# Changes to an antibody Fv against a CobW C-terminal domain-containing protein

The target was a CobW C-terminal domain-containing protein from Bacillota.

Target sequence: MHEAAVSRTVELRPPHPLSAGELEGIVSRLLLRLAEGLSIKGVVPGHIKAFVAEGEPYAAFSCTKPGKVVTRASKDWSGSVFLKPSLSLNVVVFGPAKDEVENLVEKCLVDLPQ

Starting Fv, numbered sequentially along each chain: VH: DVQLQESGPSLVKPSQTLSLTCSVTGDSITTDFWSWIRKFPGNRLEYMGYVNYSGKTEYNPSLKSRISITRDTSKNQYYLDLNSVTTEDTATYYCANLDRDYWGQGTLVTVSA VL: DIVLTQSPATLSVTPGNSVSLSCRASQSVGKFLHWYQQKSHESPRLLIKFTSQSVSGIPSRFSGSGSGTDFTLSINSVETEDFGMYFCQQDDSKPYTFGGGTKLEIK

Predicted starting complex, target first:
Amino acid sequence: MHEAAVSRTVELRPPHPLSAGELEGIVSRLLLRLAEGLSIKGVVPGHIKAFVAEGEPYAAFSCTKPGKVVTRASKDWSGSVFLKPSLSLNVVVFGPAKDEVENLVEKCLVDLPQ
Amino acid sequence: DVQLQESGPSLVKPSQTLSLTCSVTGDSITTDFWSWIRKFPGNRLEYMGYVNYSGKTEYNPSLKSRISITRDTSKNQYYLDLNSVTTEDTATYYCANLDRDYWGQGTLVTVSA
Amino acid sequence: DIVLTQSPATLSVTPGNSVSLSCRASQSVGKFLHWYQQKSHESPRLLIKFTSQSVSGIPSRFSGSGSGTDFTLSINSVETEDFGMYFCQQDDSKPYTFGGGTKLEIK
């Protein structure tokens, strides 16, 4: 069983400013789709994490199993509006081939606002 | 509560453009994926295309250059235009957000001379 | 395009019996296969997402299984309200596609 690690950083460019809730929805969808595609027997064999920030407001997202995203955010997150937030995605899993993980990550990133 | 409502003509002549509106209330079309799906008389469903949160569209290749999906975020509406229709385009048309399982009630469009 | 082939086209069942509906994809869709029900005069509704994940408000008698190219929707102890059309749908690869459907009917 070997480790596959894939990291990507993208600048999101939504056509309209996003609320915190809207941005959380976009990021959670990304993580849940990755978790579904990489899970084995209902568990992600590793970690799927995203860090999203625009200036001082930030949120960290993690998903270790399908259907559950854990979010930890700065105090100013929920009241913020996002124009060009940065998203850093880190996927570390054991079992899947690196190419397989990279392909899934790229497929999922295509749906982000850019 | 989120509601999707299709509107437009129920009868279109061959070679004309079929134009439908989906009015969305209770959620913003500036997030998620917003789709058009049709059901033919034989209960066959066809995914026609979507417009997503970035304004990006994807269309079923079977519809090629005949289809256009657009949106007006100020009205929270998105639209279907299907050019050069034939009787084969007779179907019930749905607007939908598949990720959230939101569906309109569907509107029957008959293409007939 | 990914073709989803559903079988059987029609399935006649006595209420109380259990059934399985098949969906086969022309290439792997991973776990990105979803099941919809459409009753007469209604819009489709989601039954099972991501192959086997339950959906809130859907009776537990509905379950899904499979992976890659072969998928099954199982209905334990079919009830009269379950009759109608069943469709599989994939959102792994664009364009998204639906299967041809299985009609579940009484008797």
């Amino acid at each position: 069983m070997h480790e596959a690690a894939v990291s990507r950083t993208v600048e999101l460019r939504p056509p309209h400013p996003l609320s915190a809730g809207e941005l959380e929805g976009i990021v959670s969808r990304l993580l849940l789709r990755l978790a579904e595609g990489l899970s084995i027997k209902g568990v992600v064999p590793g970690h799927i994490k995203a860090f999203v920030a625009e200036g001082e407001p930030y949120a960290a997202f993690s998903c270790t199993k399908p259907g559950k995203v854990v979010t930890r955010a700065s105090k100013d997150w929920s009241g913020s509006v996002f124009l060009k937030p940065s998203l850093s995605l880190n996927v570390v899993v054991f079992g899947p081939a690196k190419d397989e993980v990279e392909n899934l990550v790229e497929k999922c990133l295509v749906d982000l606002p850019q | 509560d989120v509601q999707l409502q299709e509107s437009g003509p129920s009868l279109v002549k061959p070679s004309q453009t079929l134009s439908l509106t989906c009015s969305v209330t209770g959620d913003s079309i500036t997030t998620d994926f917003w789709s058009w799906i049709r059901k033919f008389p034989g209960n066959r469903l066809e995914y026609m295309g979507y417009v997503n949160y970035s304004g990006k569209t994807e269309y079923n290749p079977s519809l090629k250059s005949r289809i256009s999906i657009t949106r007006d975020t100020s009205k929270n509406q998105y639209y279907l235009d299907l050019n050069s229709v034939t009787t084969e385009d007779t179907a019930t048309y749905y607007c939908a957000n598949l990720d959230r399982d939101y569906w309109g009630q569907g509107t029957l469009v008959t293409v007939s001379a | 395009d990914i073709v989803l082939t559903q079988s059987p086209a029609t399935l006649s069942v006595t209420p109380g019996n259990s059934v399985s509906l098949s969906c086969r994809a022309s290439q792997s869709v991973g776990k990105f296969l979803h099941w919809y029900q459409q009753k007469s005069h209604e819009s489709p509704r989601l039954l099972i997402k991501f192959t086997s994940q339950s959906v809130s408000g859907i009776p537990s008698r509905f379950s899904g299984s499979g992976s890659g190219t072969d998928f099954t929707l199982s209905i334990n102890s079919v009830e009269t309200e379950d009759f109608g059309m069943y469709f599989c749908q994939q959102d792994d690869s664009k364009p998204y596609t639906f299967g041809g459907g299985t009609k579940l009917e009484i008797k």

All structures and binding outcomes described here were computed, not measured.

## VH Y53W + VL F32Q

VH Y53, in CDR-H2, lay against target I26, D111, L112 and P113 and hydrogen-bonded to the backbone of D111 and L112. VL F32, in CDR-L1, rested on target R33, G37 and L104. With tryptophan and glutamine in their places, predicted binding was much weaker than for the starting design, the current lead.

The mutant could not be placed reliably on the target. Tryptophan lacks the tyrosine hydroxyl and glutamine lacks a ring, so either change could have been responsible.

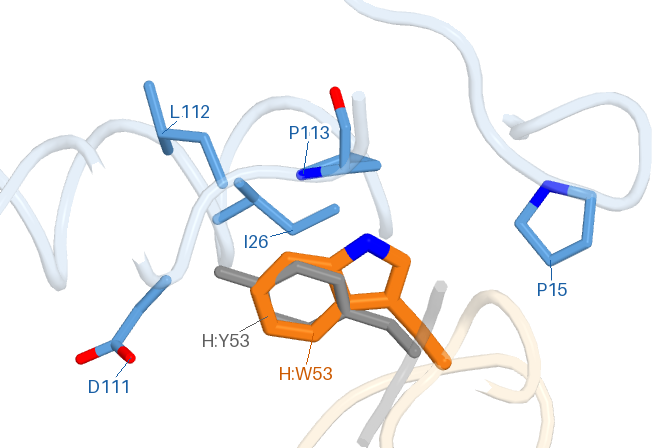
VH Y53W overlaid on the lead's pose near target I26, D111, L112 and P113, with the old side chain gray, the new one orange and target residues blue. Dashes in these pictures mark polar contacts in a single prediction; the discussion ignores those that don't recur across predictions.

## VH F33A + VL K94R

VH F33, in CDR-H1, contacted target R29 and D111, while VL K94, in CDR-L3, formed a salt bridge with D111. The pair of changes brought a large predicted loss.

No dependable binding geometry emerged. Arginine preserves the positive charge, so the space left by alanine was the likelier cause, though neither change was tested alone.

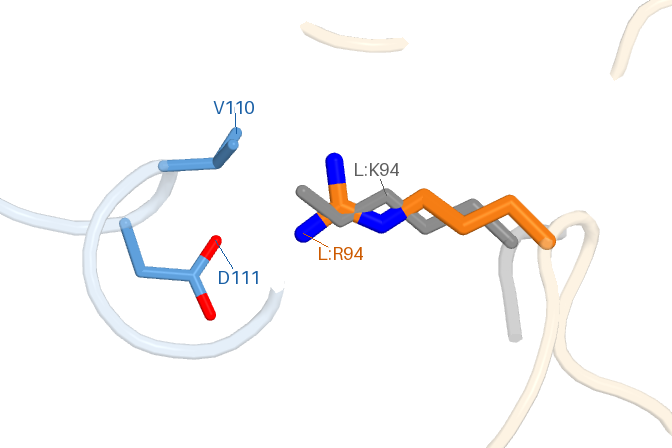
VL K94R overlaid on the lead's pose beside target V110 and D111.

## VH F33H + VL D91R

Here histidine replaced the VH ring touching target R29 and D111. Arginine replaced VL D91 of CDR-L3, which held target R33 through a salt bridge and a backbone hydrogen bond. This mutant was expected to be a far weaker binder.

Its position on the target was uncertain. An arginine facing R33 could have turned attraction into repulsion, and the more polar histidine may have contributed.

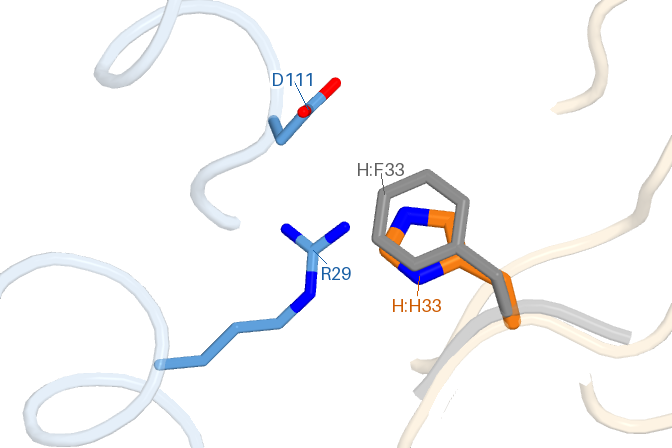
VH F33H overlaid on the lead's pose beside target R29 and D111.

## VH S54K + VL S93D

VH S54, in CDR-H2, sat against target P113, and VL S93, in CDR-L3, only grazed target K107. Making both residues charged greatly reduced predicted binding.

The modelled complex was too uncertain to interpret. Aspartate might seem a natural partner for K107, but any benefit could have been masked by a long lysine crowding P113.

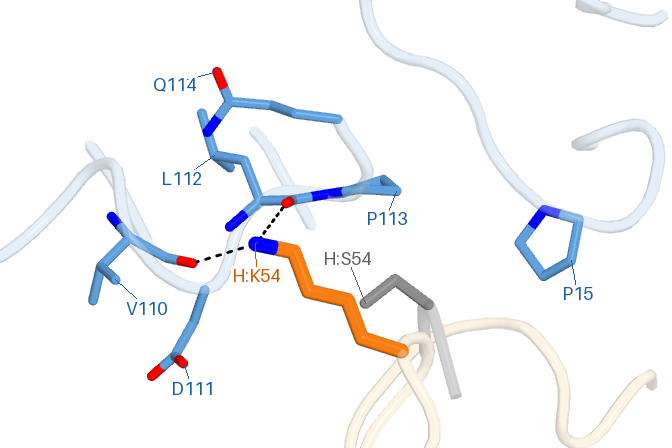
VH S54K near target P15 and the segment from V110 to Q114.

## VL F50L

VL F50, in CDR-L2, rested against target E36. With leucine there, predicted binding was much weaker.

This single change left no trustworthy pose. Since leucine is also hydrophobic, the size or flat face of the ring probably mattered.

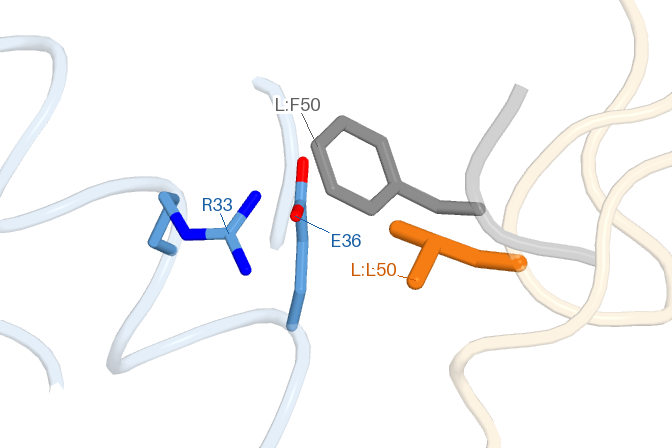
VL F50L beside target R33 and E36.

## VH F33L + VL K94R

Leucine now replaced VH F33 against target R29 and D111, and arginine again replaced the VL lysine paired with D111. Predicted binding improved, and this mutant became the current lead.

VH L33 retained the contacts of phenylalanine. VL R94 kept the salt bridge and also reached target V110, while VH Y50 gained packing against D111. The mutant differed from VH F33A + VL K94R only at VH 33, suggesting that leucine filled space that alanine could not. Which change produced the gain over the starting design remained unresolved.

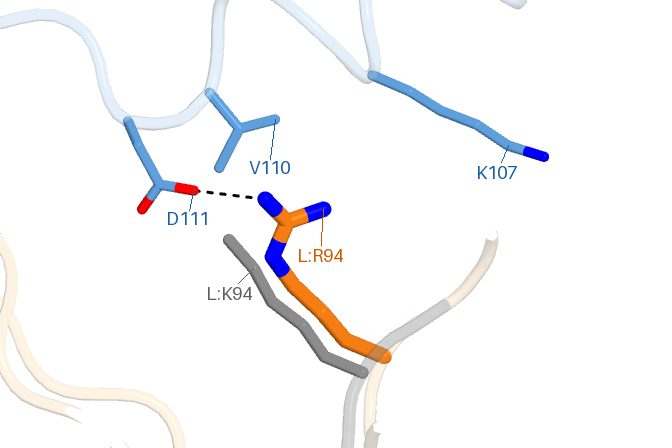
VL K94R with target K107, V110 and D111.

## VH S54N

The small VH serine touching target P113 was enlarged to asparagine. The result was a large predicted loss against the current lead.

VH N54 touched both P15 and P113 of the target, and VL D92 gained packing against target K107. These added contacts did not explain the loss, although the result agreed with the earlier lysine mutant in suggesting a preference for a small residue.

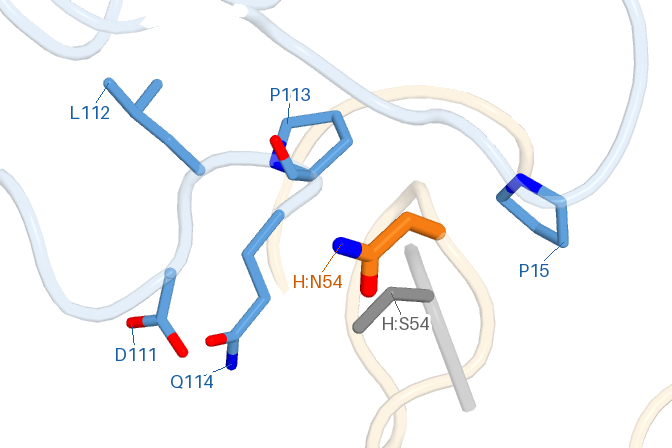
VH S54N near target P15, L112 and P113.

## VL D91S

Serine removed the charge from VL D91, the salt-bridge partner of target R33. Predicted binding was sharply reduced.

The Fv no longer had a well-defined placement. Serine adds neither bulk nor a repelling charge, so the missing carboxylate was the likely cause.

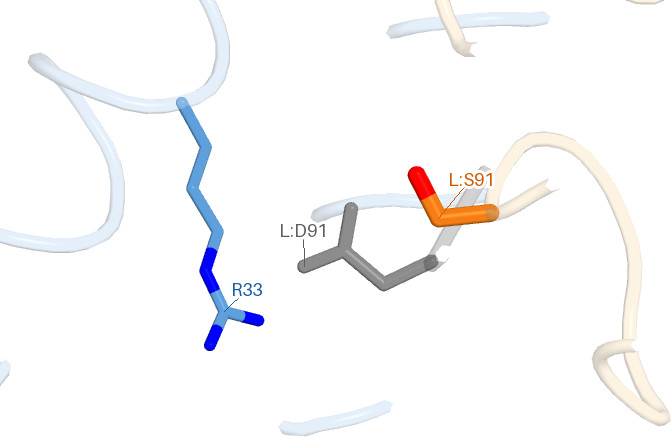
VL D91S beside target R33.

## VL F50N + VL D92W

VL F50 lay on target E36, and VL D92, in CDR-L3, formed a salt bridge with target K107. The mutant carrying asparagine and tryptophan was expected to be a much weaker binder.

No reliable interface was obtained. Removing the VL 50 ring had already proved costly with leucine, so this mutant said little about VL D92 itself.

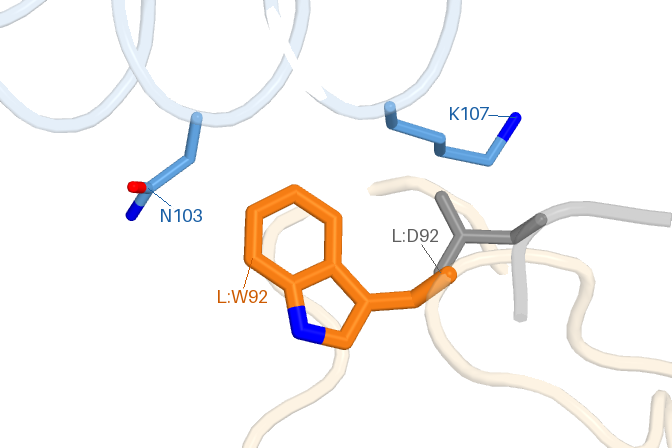
VL D92W near target N103 and K107.

## VH T30H

VH T30, in CDR-H1, touched target H16 and, in the current lead, hydrogen-bonded to target E22. Histidine gave stronger predicted binding and was carried forward in the new lead.

VH H30 kept the hydrogen bond and also packed against E22, while framework residue VH T73 took up contact with H16. VH Y53 gained a hydrogen bond to target R29. The imidazole probably suited the glutamate because it offers both a hydrogen-bond donor and a flat surface.

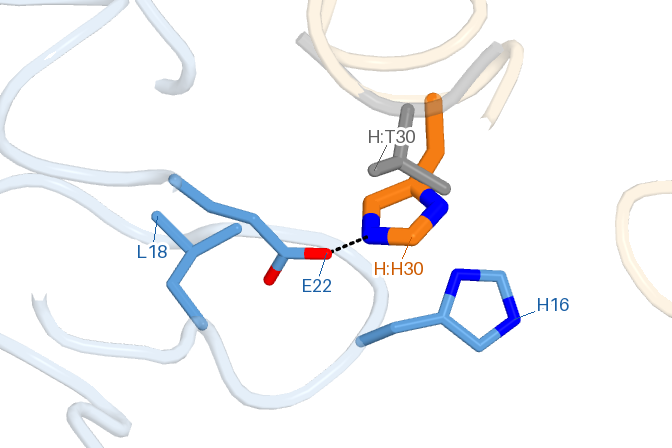
VH T30H with target H16, L18 and E22.

## VH Y50H + VL D91F

VH Y50, in CDR-H2, lay against target D111 and hydrogen-bonded to it, while VL D91 paired with target R33. Predicted binding was far weaker with histidine and phenylalanine at these sites.

The binding mode could not be established. Losing the VL carboxylate may have been enough, as with serine, leaving the effect of VH Y50H unknown.

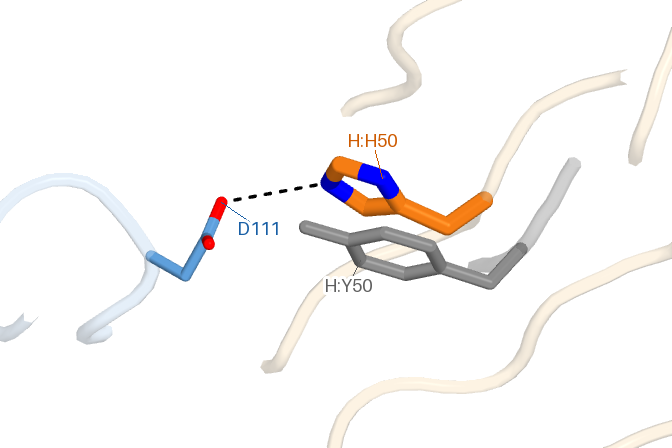
VH Y50H beside target D111.

## VH T31Y + VH Y53D

VH T31, in CDR-H1, touched target E22. VH Y53 spanned target I26, R29 and D111 to P113, with a hydrogen bond to R29. Together the changes caused a large predicted loss.

The Fv shifted on the target. VH Y31 covered target G21, E22 and G25, but VH D53 reached only I26, touching it and hydrogen-bonding to its backbone. VH L33 and N52 lost their earlier contacts with target D111, although N52 and VH K56 found backbone hydrogen bonds to target D111 and V110, respectively. The new contacts apparently could not replace the broad coverage of Y53, though either change might have driven the shift.

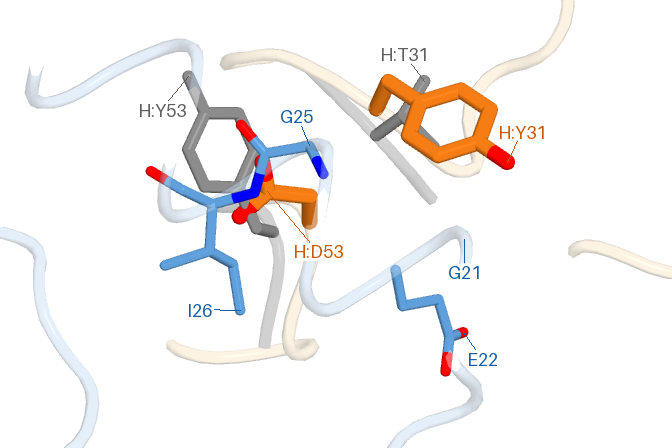
VH T31Y + VH Y53D near target G21, E22, G25 and I26, with the previous binder overlaid on the new pose.

## VH Y50R + VL F50K

VH Y50 contacted target D111 and VL F50 contacted target E36, so each change offered a positive charge to an acidic residue. Predicted binding was greatly reduced.

There was no credible pose in which to look for salt bridges. Charge complementarity apparently did not make up for removing the rings, consistent with the other VL 50 mutants.

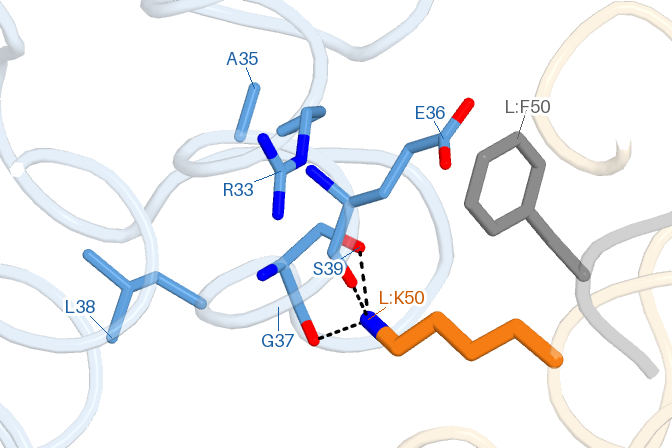
VL F50K near target R33, E36 and S39.

## VH L33Q + VL F32Q

Glutamine replaced both VH L33, against target R29 and D111, and VL F32, against target R33, G37 and L104. This mutant was expected to be a far weaker binder.

Its placement was unresolved. Both changes made nonpolar contact surfaces polar, and either could have loosened the packing.

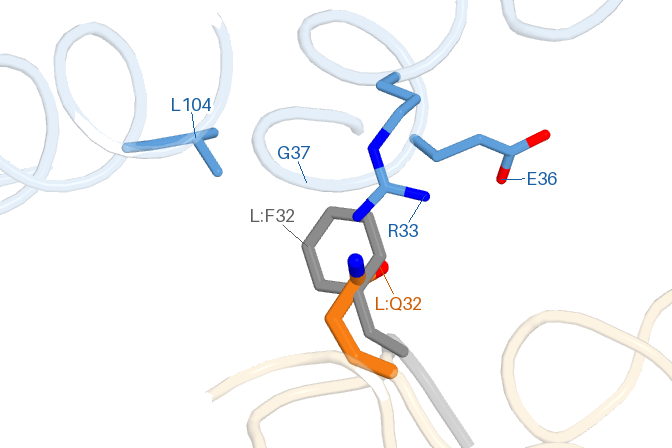
VL F32Q overlaid on the lead's pose near target R33, G37 and L104.

## VL F32Q

This time the VL ring covering target R33, G37 and L104 was changed alone. Predicted binding was much weaker.

VL Q32 merely brushed target L104 and K107. VH D99 gained a salt bridge with target R33, but VH R100 pressed against the like-charged target R29. VH L33 lost its packing on R29, VH Y53 its hydrogen bond to R29, and VH T73 its contact with target H16. The ring thus seemed to help seat both chains, and its removal could account for both earlier mutants containing this change.

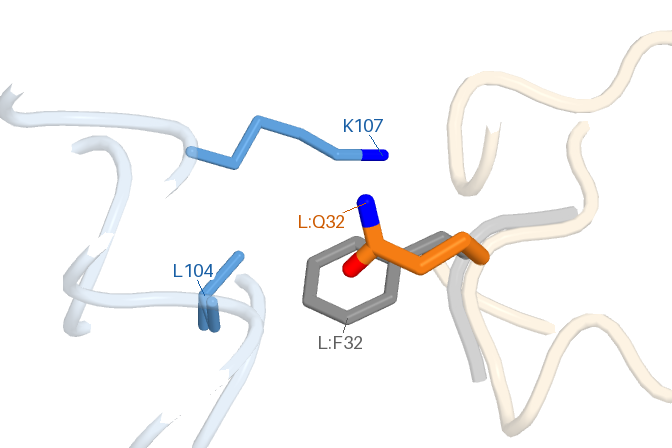
VL F32Q near target L104 and K107, with the previous binder overlaid on the new pose.

## VH E58H + VL K31R

VH E58, in CDR-H2, lightly touched target V110. VL K31, in CDR-L1, made hydrogen bonds to target S39, including its backbone. The changes gave a predicted gain, and the mutant became the current lead.

VH H58 only skimmed target V110 and D111, and VL R31 lost the hydrogen bonds, just grazing target E36 and S39. VH D99 gained packing against target R29, while VH Y53 lost its hydrogen bond there. These contacts did not readily explain the gain. Removing a negative charge near D111 or spreading a positive one near E36 may have helped, but the changes were not separated.

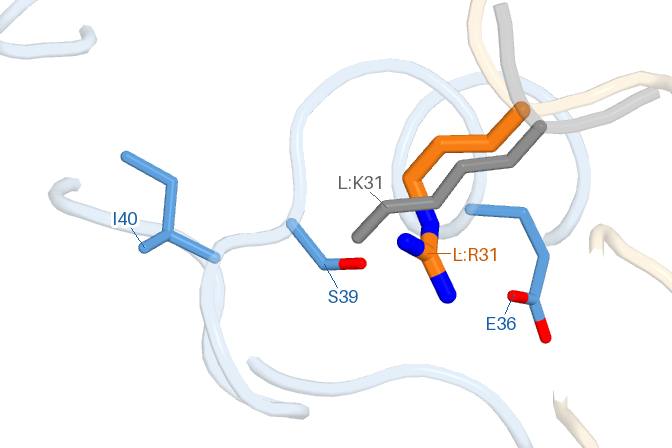
VL K31R near target E36, S39 and I40.

## The resulting design and what the target favored

The best design carried VH T30H + VH F33L + VH E58H + VL K31R + VL K94R. Its interface was modelled with confidence, and it was expected to be a much stronger binder than the starting Fv.

Final sequence: VH: DVQLQESGPSLVKPSQTLSLTCSVTGDSIHTDLWSWIRKFPGNRLEYMGYVNYSGKTHYNPSLKSRISITRDTSKNQYYLDLNSVTTEDTATYYCANLDRDYWGQGTLVTVSA VL: DIVLTQSPATLSVTPGNSVSLSCRASQSVGRFLHWYQQKSHESPRLLIKFTSQSVSGIPSRFSGSGSGTDFTLSINSVETEDFGMYFCQQDDSRPYTFGGGTKLEIK

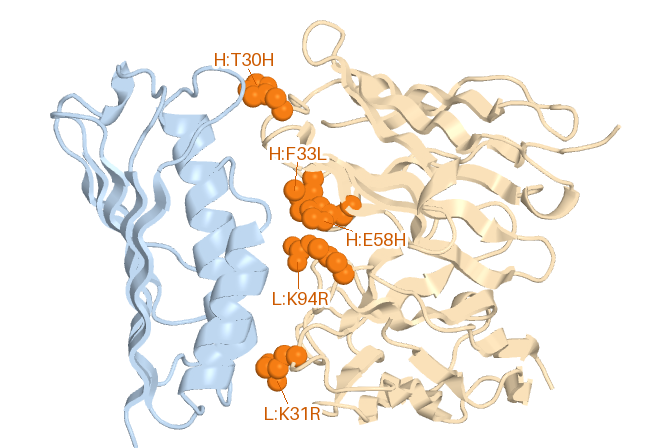
The final complex, with the target pale blue, the binder pale orange and the side chains that differed from the start as orange spheres.

The predictions favored acidic partners for the target's basic helical residues: VL D91 for R33 and, on less direct evidence, VH D99 for R29 and VL D92 for K107. Target D111 was held by hydrogen bonds from VH Y50 and N52 and a salt bridge from VL R94, with a medium-sized hydrophobic residue, VH L33, alongside. Target E22 suited a hydrogen-bonding histidine at VH 30.

They also favored aromatic rings at VL 32, over target R33, G37 and L104, and at VL 50, against target E36. VH Y53 covered target I26 and D111 to P113, although it was never changed alone.

The clearest changes to avoid, by these predictions, were removing either VL ring, neutralizing VL D91 and enlarging VH S54 beside target P113. Extra contacts or an apparently matching charge did not by themselves ensure stronger predicted binding.